# Design review: a minibinder against an Actinomyces conserved domain protein

The target was a conserved domain protein from Actinomyces.

Target sequence, possibly a single domain of the protein: MATITRTVTGQLSEVVPFLEAGVLDRSRSASAEAAVDLATSAGGVAVRGFERYSMTGSNRVGMTVTVIQDGPDVHIVGITLGGSQAVFLKLNTIGEEEFLATLDSTISQWEAERPGG

Starting binder sequence: SNVKKILDILQEDLEDFFRIVKRYVAENEDATDEELDAIIDFAISNFRFAAQIIIDSLDSELDKKMVKAKEDEVIKDIKKLQKELKKVIKARQ

In silico complex, binder last:
Amino acid sequence: MATITRTVTGQLSEVVPFLEAGVLDRSRSASAEAAVDLATSAGGVAVRGFERYSMTGSNRVGMTVTVIQDGPDVHIVGITLGGSQAVFLKLNTIGEEEFLATLDSTISQWEAERPGG
Amino acid sequence: SNVKKILDILQEDLEDFFRIVKRYVAENEDATDEELDAIIDFAISNFRFAAQIIIDSLDSELDKKMVKAKEDEVIKDIKKLQKELKKVIKARQ
Repeated sequence: MATITRTVTGQLSEVVPFLEAGVLDRSRSASAEAAVDLATSAGGVAVRGFERYSMTGSNRVGMTVTVIQDGPDVHIVGITLGGSQAVFLKLNTIGEEEFLATLDSTISQWEAERPGG
Repeated sequence: SNVKKILDILQEDLEDFFRIVKRYVAENEDATDEELDAIIDFAISNFRFAAQIIIDSLDSELDKKMVKAKEDEVIKDIKKLQKELKKVIKARQ
């Protein structure tokens, strides 16, 4: 299991589609598997689930992304979980980190395209 | 086309595997030839199985040949990586 937490300036309505597109653009085998949106007094929470398959690893890696509106900012929490088969634990851990890196790179791209945001 | 997308997915899987295994060897200076061989054999076996399922799902003999050629190319590249990483492991000893 691997995690990241990041905070950027932006609105859920713009950040969430940007993250979805960026994660999927960075992995052709990845798919969007779940979406939940909850309205709150602070603006809302969005949850997105992704999954990718590795042929050489014969496994699936899941990633949950939670985006929480907090005033002008959103908090982004990414969590990856290993596949159903852990034949080589160290390789599975690296694979989880590699999938999480697609989210991290997308968040960095958001920051770069929206300086001061 | 469907076959172009399939070839791209096979190539991406290879590239992901390369990053994962290279990082494994770089971060685990105790890695052995036997461990590397086990990783490579497992990956090749899995890849062949998945590629065969894809080939069996195709209607066009030309498409089957293209995917099989790509599979063979991927496996050749994995074996080339295996040789390169064995040199890294040997140089540490």

Every gain, loss and unchanged result below, like every structure, was computed rather than measured.

## Helix 1 and helix 2 against the target's V87 to G95 stretch

Round 1 made the binder substitution I20W, which was expected to reduce affinity. I20, in helix 1, had rested against the target's L91, I94 and G95, and with tryptophan there the binder could not be placed reliably. The indole ring was probably too large for that site. The starting design remained the incumbent, the best so far and the parent of the next variant.

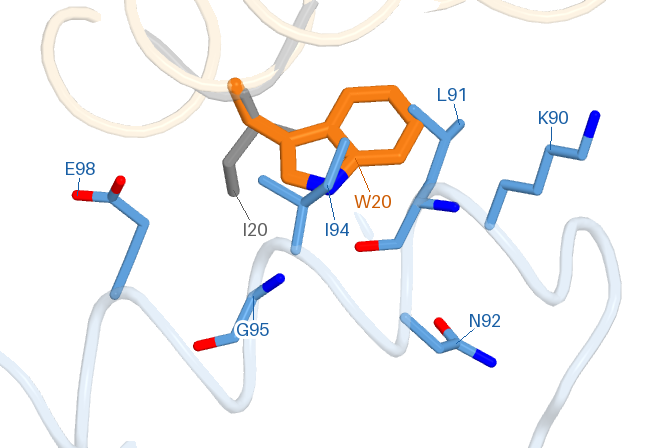
I20W laid onto the earlier design's pose, with the old side chain in gray, the new one in orange and target residues, including L91, I94 and G95, in blue. Dashes in these pictures mark polar contacts in a single prediction; only those that persist from model to model count as bonds in the text.

In round 2, A38Q/I54L left predicted affinity about the same. Both positions lie in helix 2. Glutamine met the target's F88 as alanine had, while leucine turned a glancing contact with the target's M55 into fuller packing. That brought no evident net benefit, and neither substitution was kept.

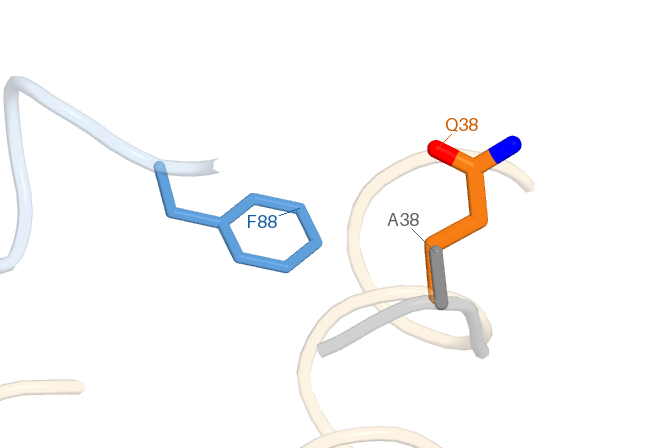
A38Q beside target residue F88.

A38W, in round 3, was inferior by the score and was dropped. Alanine had lain against the target's F88, but the tryptophan variant gave no dependable model of the complex. Since glutamine had been accommodated, position 38 seemed to have room for a flexible chain but not for a broad, rigid ring.

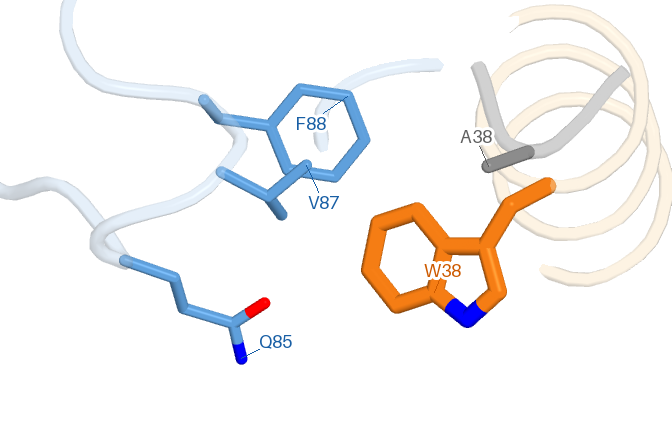
A38W with target residues Q85, V87 and F88.

Round 4 combined I20L/N46W, a pair expected to reduce affinity. Binder I20 had covered the target's L91, I94 and G95, while N46 in helix 2 had touched the target's T56 and S58 and hydrogen-bonded to the T56 backbone. The variant's binding mode was uncertain, so either leucine's different branching or the loss of the small amide could have been responsible. The incumbent stood.

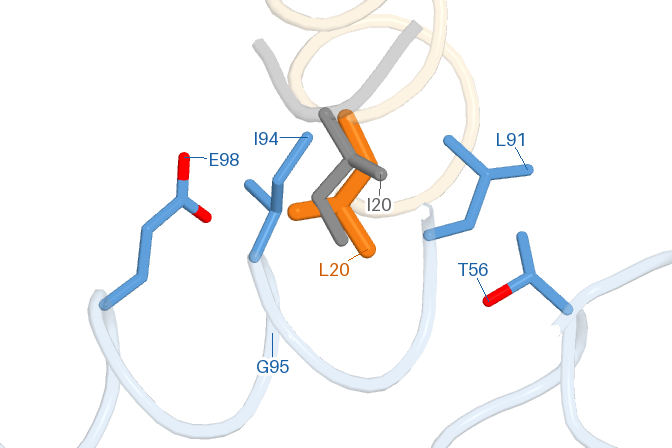
I20L among target residues L91, I94 and G95.

With I39M in round 5, the design was about level by the score. Methionine in helix 2 reached the same target residues as isoleucine, F88 and L91, although the binder's F42 lost contact with the target's V87. This hydrophobic patch appeared to accept either side chain, and I39 was retained.

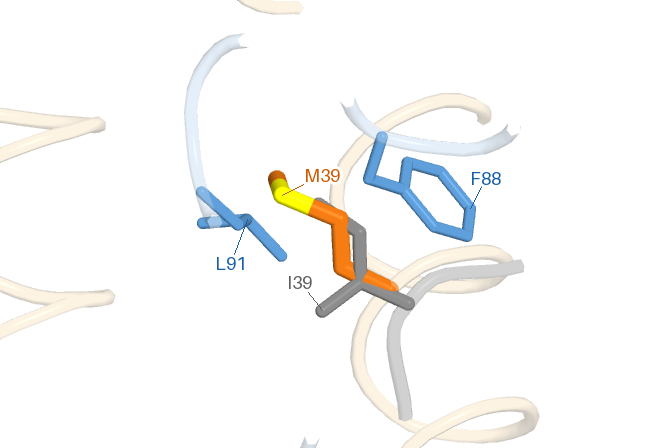
I39M next to target residues F88 and L91.

## The target's M55 and T56 loop and its flanks

Round 6 introduced D13H/F42V, which was expected to reduce affinity sharply. D13 in helix 1 had hydrogen-bonded to the backbone of the target's M55 and T56 and to the T56 side chain, and F42 in helix 2 had leaned on the target's V87 and F88. No convincing complex emerged, and the pair was discarded. A carboxylate suits a loop that offers backbone amides and a hydroxyl, making its loss a plausible cause, though this round did not isolate it.

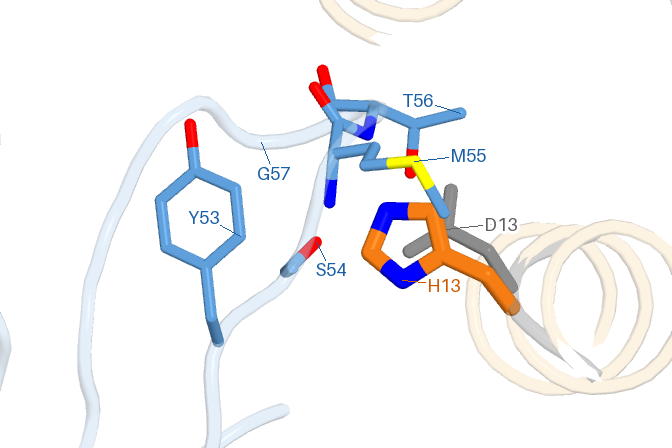
D13H superimposed on the earlier design's pose, near target residues S54, M55 and T56.

The round 7 variant, F17S/N28V, was inferior to the incumbent by the score. F17 in helix 1 had packed against the target's T56, and N28, in the binder loop that follows, had hydrogen-bonded to the target's K90. Serine lacks the ring and valine the polar group, so either could have mattered, but the modelled complex was too uncertain to tell. Neither was carried forward.

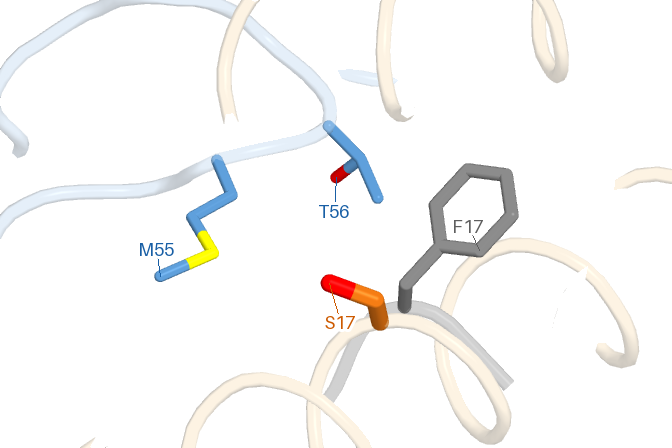
F17S with target residues M55 and T56.

Round 8 brought L10F/F42K, which was expected to enhance affinity. Phenylalanine in helix 1 took over leucine's contact with the target's M55, and lysine still lay along the target's V87 and F88, as its long hydrocarbon stem allows. The target's K90 exchanged its hydrogen bond with binder N28 for a salt bridge with binder E35, and binder N46 gained a hydrogen bond to the target's Q85. These polar rearrangements may have helped, but neither substitution could be credited alone. The variant became the incumbent.

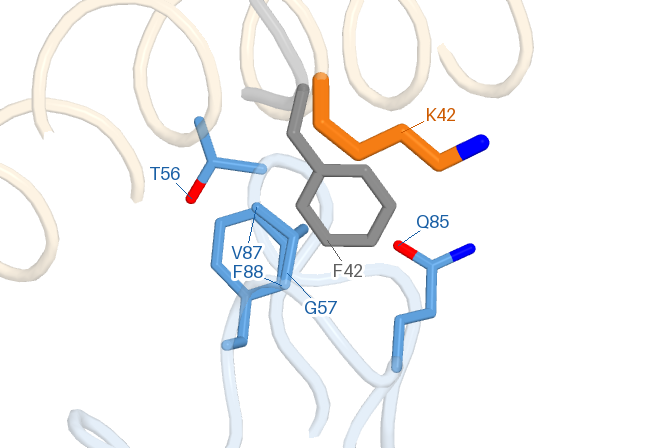
F42K alongside target residues Q85, V87 and F88.

## Helix 1 against the target's R52 and neighbouring loops

F10M/D16L, in round 9, was superior by the score and replaced the incumbent. Methionine kept position 10 in contact with the target's M55. Binder D16 had formed a salt bridge with the target's R52, whereas leucine packed against both R52 and the target's E98. Removing a negative charge near that glutamate may have been worth more than the bridge, although the two substitutions were not separated. Binder D13 also gained a hydrogen bond to the target's S54, while the links from binder E35, K42 and N46 to target K90, V87 and Q85, respectively, disappeared.

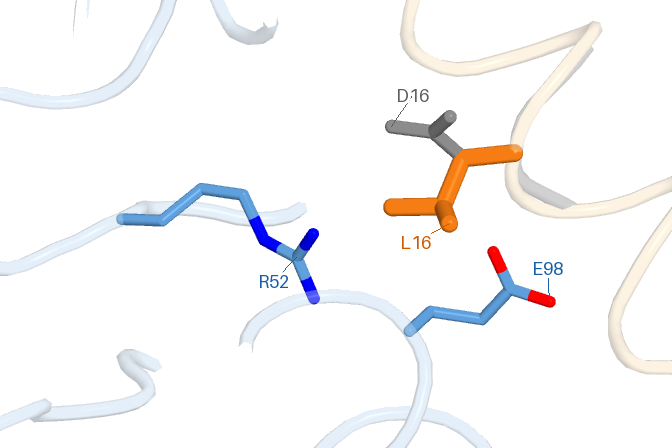
D16L with target residues R52 and E98.

In round 10, E12L was expected to reduce affinity greatly. The binder's glutamate had lain against the target's S27 and R28, hydrogen-bonding to the serine and to the arginine's backbone. With leucine, no trustworthy binding mode was found. This polar loop apparently needed a hydrogen-bond partner that a hydrocarbon side chain could not supply, and E12 stayed.

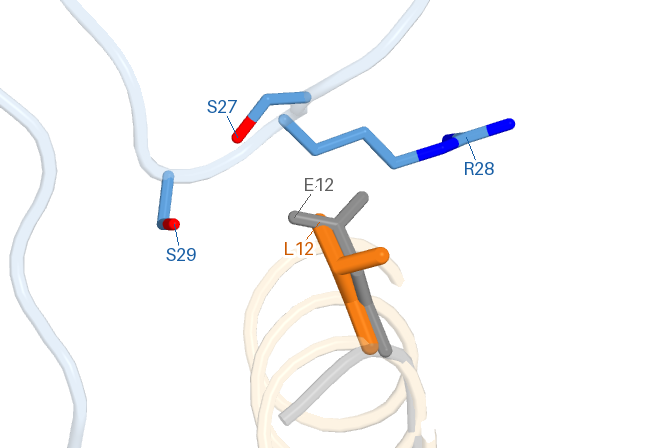
E12L placed on the earlier design's pose, beside target residues S27, R28 and S29.

Round 11 tested D13L/L16H, which was far inferior by the score and was set aside. Binder D13 had hydrogen-bonded to the target's S54, M55 and T56, and binder L16 had rested on the target's R52 and E98. The new contacts could not be modelled reliably. Leucine is close to aspartate in shape but cannot make those bonds, which suggested that polarity mattered at position 13, though histidine at 16 may have added to the damage.

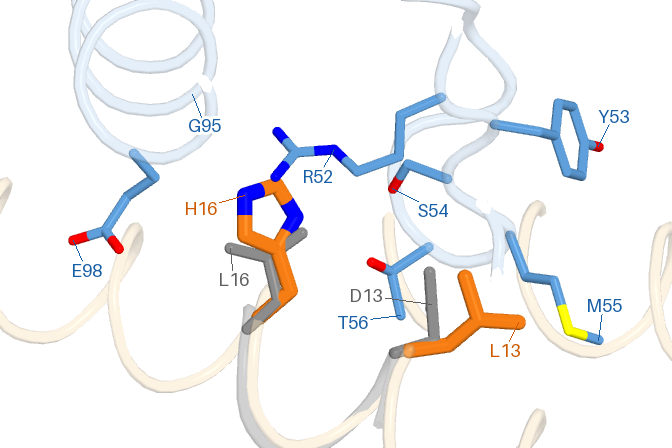
D13L/L16H laid onto the earlier design's pose, with target residues including R52, S54, M55, T56 and E98.

## Positions in and around the contact face

The substitution in round 12, F18A, was expected to enhance affinity by a large margin, and it entered the incumbent. Neither side chain at this helix 1 position made lasting contact with the target. Elsewhere, binder Y24 reached the target's I94, binder E35 and K42 regained target K90 and V87, and binder D13 lost its hydrogen bond to the target's S54. Removing the ring may have let the helices settle differently, but the contacts did not clearly explain so large a gain.

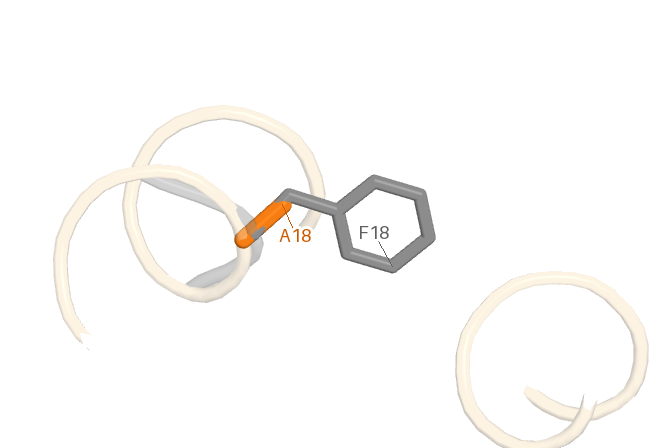
F18A, with no target residue close enough to be drawn.

F49N followed in round 13 and was inferior by the score. Position 49, in helix 2, had no persistent target contact before or after, so the interface offered no explanation. Asparagine is a relatively poor helix former and might have unsettled the binder itself. F49 was retained.

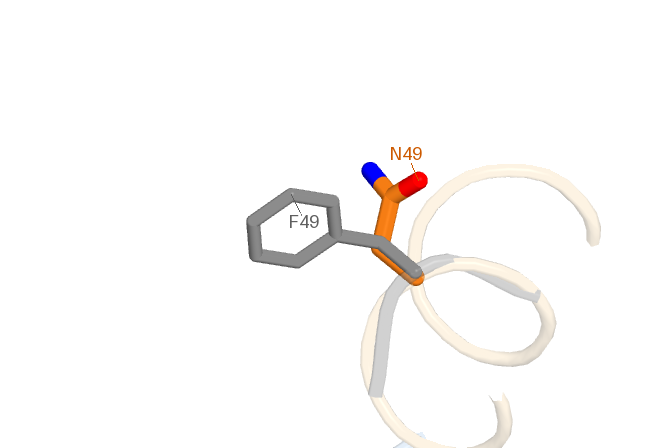
F49N, with no target residue within drawing distance.

For round 14, D13Y/N46Y was expected to reduce affinity severely. Binder D13 and N46 had both hydrogen-bonded to the target's T56, with D13 also bonding to the backbone of target M55 and N46 to target Q85. The variant yielded no credible complex and was rejected. Tyrosines were probably too bulky to reproduce these close polar contacts, though their separate effects remained unknown.

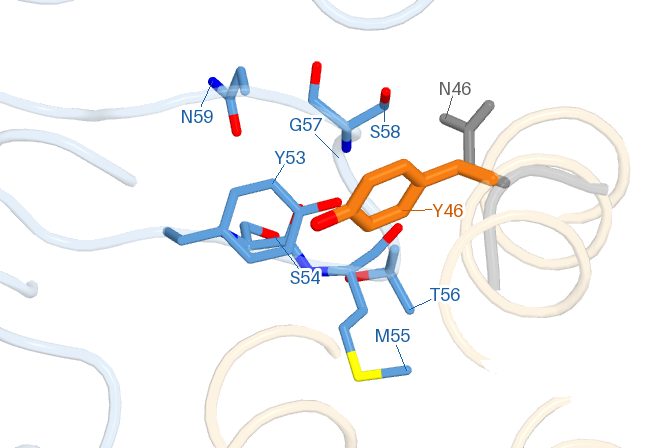
N46Y overlaid on the earlier design's pose, near target residues M55, T56, G57 and S58.

Round 15 made E29P, which was inferior by the score and was not kept. This position, in the loop between helices 1 and 2, did not steadily engage the target in either form. However, binder E35 lost its salt bridge to the target's K90, and binder N46 its hydrogen bond to the target's Q85. Proline's restricted backbone may have shifted helix 2, although the same contacts had vanished in round 9 while the design improved.

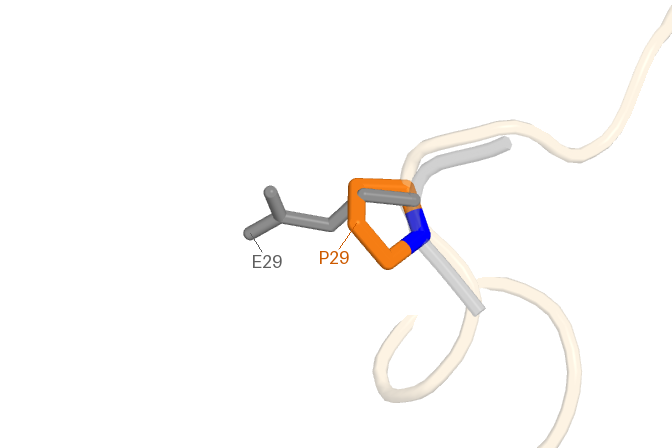
E29P, with no target residue near enough to appear.

In round 16, I20A was expected to reduce affinity. Isoleucine had spanned the target's L91, I94 and G95, but alanine reached only I94, which binder Y24 no longer touched. New hydrogen bonds from binder E12 to the target's S29, and packing of binder A43 against the target's F88, evidently did not compensate. Together with round 1, this suggested a site sized for a medium hydrophobic side chain, and I20 stayed.

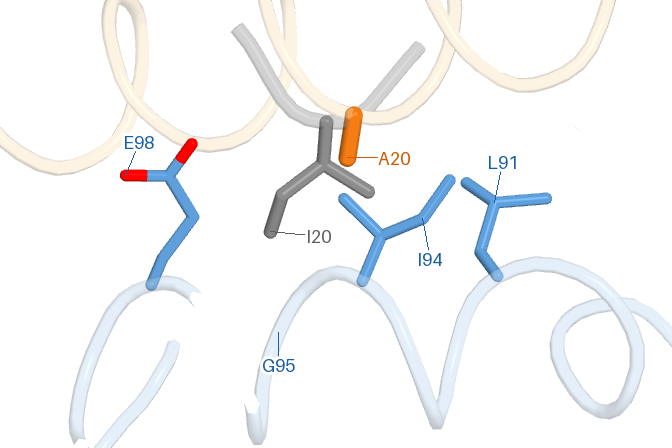
I20A with target residues L91, I94, G95 and E98.

I53K, in round 17, was superior by the score and was carried forward. Neither residue at this helix 2 position held a stable contact with the target. Binder E12 gained a hydrogen bond to the backbone of the target's S29, and binder Y24 lost the target's I94, but both shifts had also accompanied I20A and so explained little. Lysine may simply have suited a solvent-facing position better.

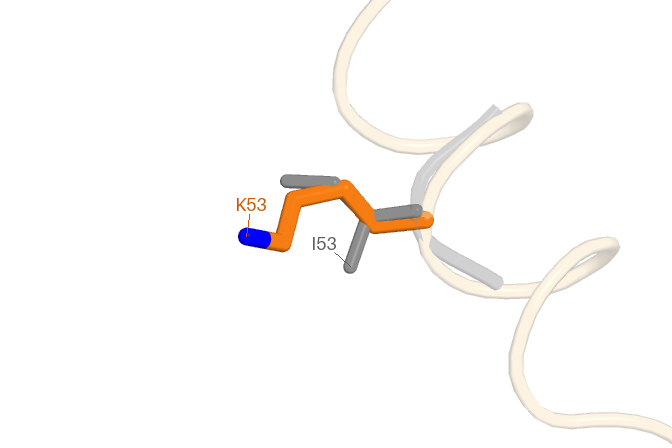
I53K, with no target residue close enough to be shown.

Round 18 tried D13P, which was expected to reduce affinity drastically. The binder's aspartate had packed against the target's S54 and M55 and hydrogen-bonded to its M55 and T56, whereas the proline variant had no well-defined placement. Proline cannot make those bonds and may also have distorted helix 1. The incumbent was unchanged.

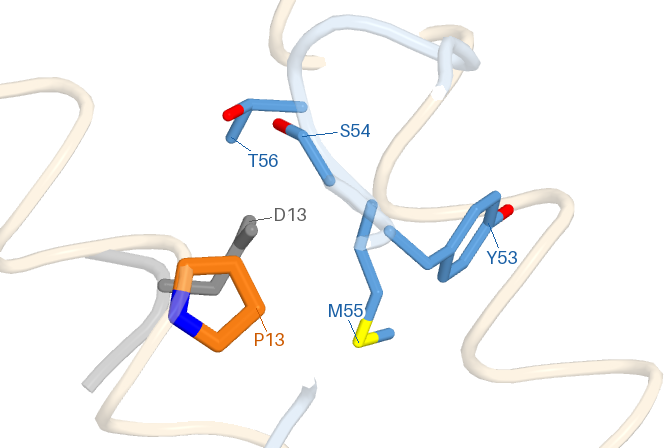
D13P set on the earlier design's pose, beside target residues Y53, S54, M55 and T56.

## The interface as a whole

The best design overall came from round 17. It differed from the start by L10M/D16L/F18A/F42K/I53K, was far superior to it by the score, and had a confidently predicted interface.

Final binder sequence: SNVKKILDIMQEDLELFARIVKRYVAENEDATDEELDAIIDKAISNFRFAAQKIIDSLDSELDKKMVKAKEDEVIKDIKKLQKELKKVIKARQ

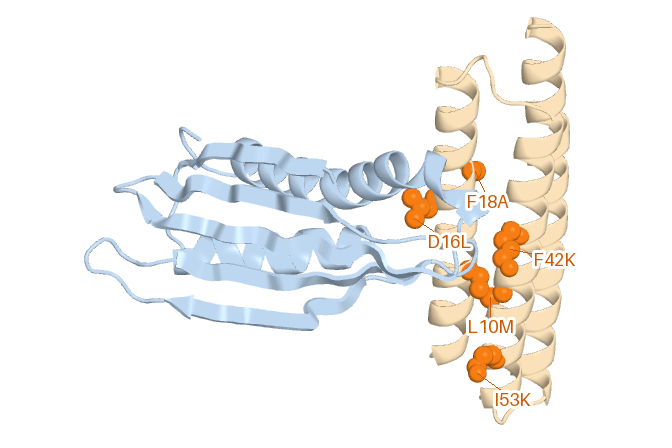
The whole final complex, with the target in pale blue, the binder in pale orange and the side chains that differ from the start as orange spheres.

The predictions favored acidic hydrogen-bond acceptors on helix 1: D13 for the target's M55 and T56, and E12 for its S27 to S29 loop. Every variant that replaced either fared far worse. Binder N46 supported the target's T56 and Q85 with a small amide, and aromatic replacements did poorly there, though only paired substitutions tested them.

Around these anchors, the favored design was largely hydrophobic. Binder M10, F17, A43, F47, A50 and I54 surrounded the target's M55 and T56. Isoleucine at binder position 20 fitted the target's L91, I94 and G95, and isoleucine or methionine at 39 covered its F88 and L91. Binder L16 and K42, each introduced within a pair, supplied further packing, while binder R19, R23 and E35 complemented the charges of target E98, E97 and K90.

Away from the contacts, the predictions preferred alanine at binder position 18, phenylalanine at 49 and lysine at 53. They argued against tryptophan at 20 or 38, alanine at 20, proline at 29 and, most strongly, giving up the carboxylate at 12 or 13.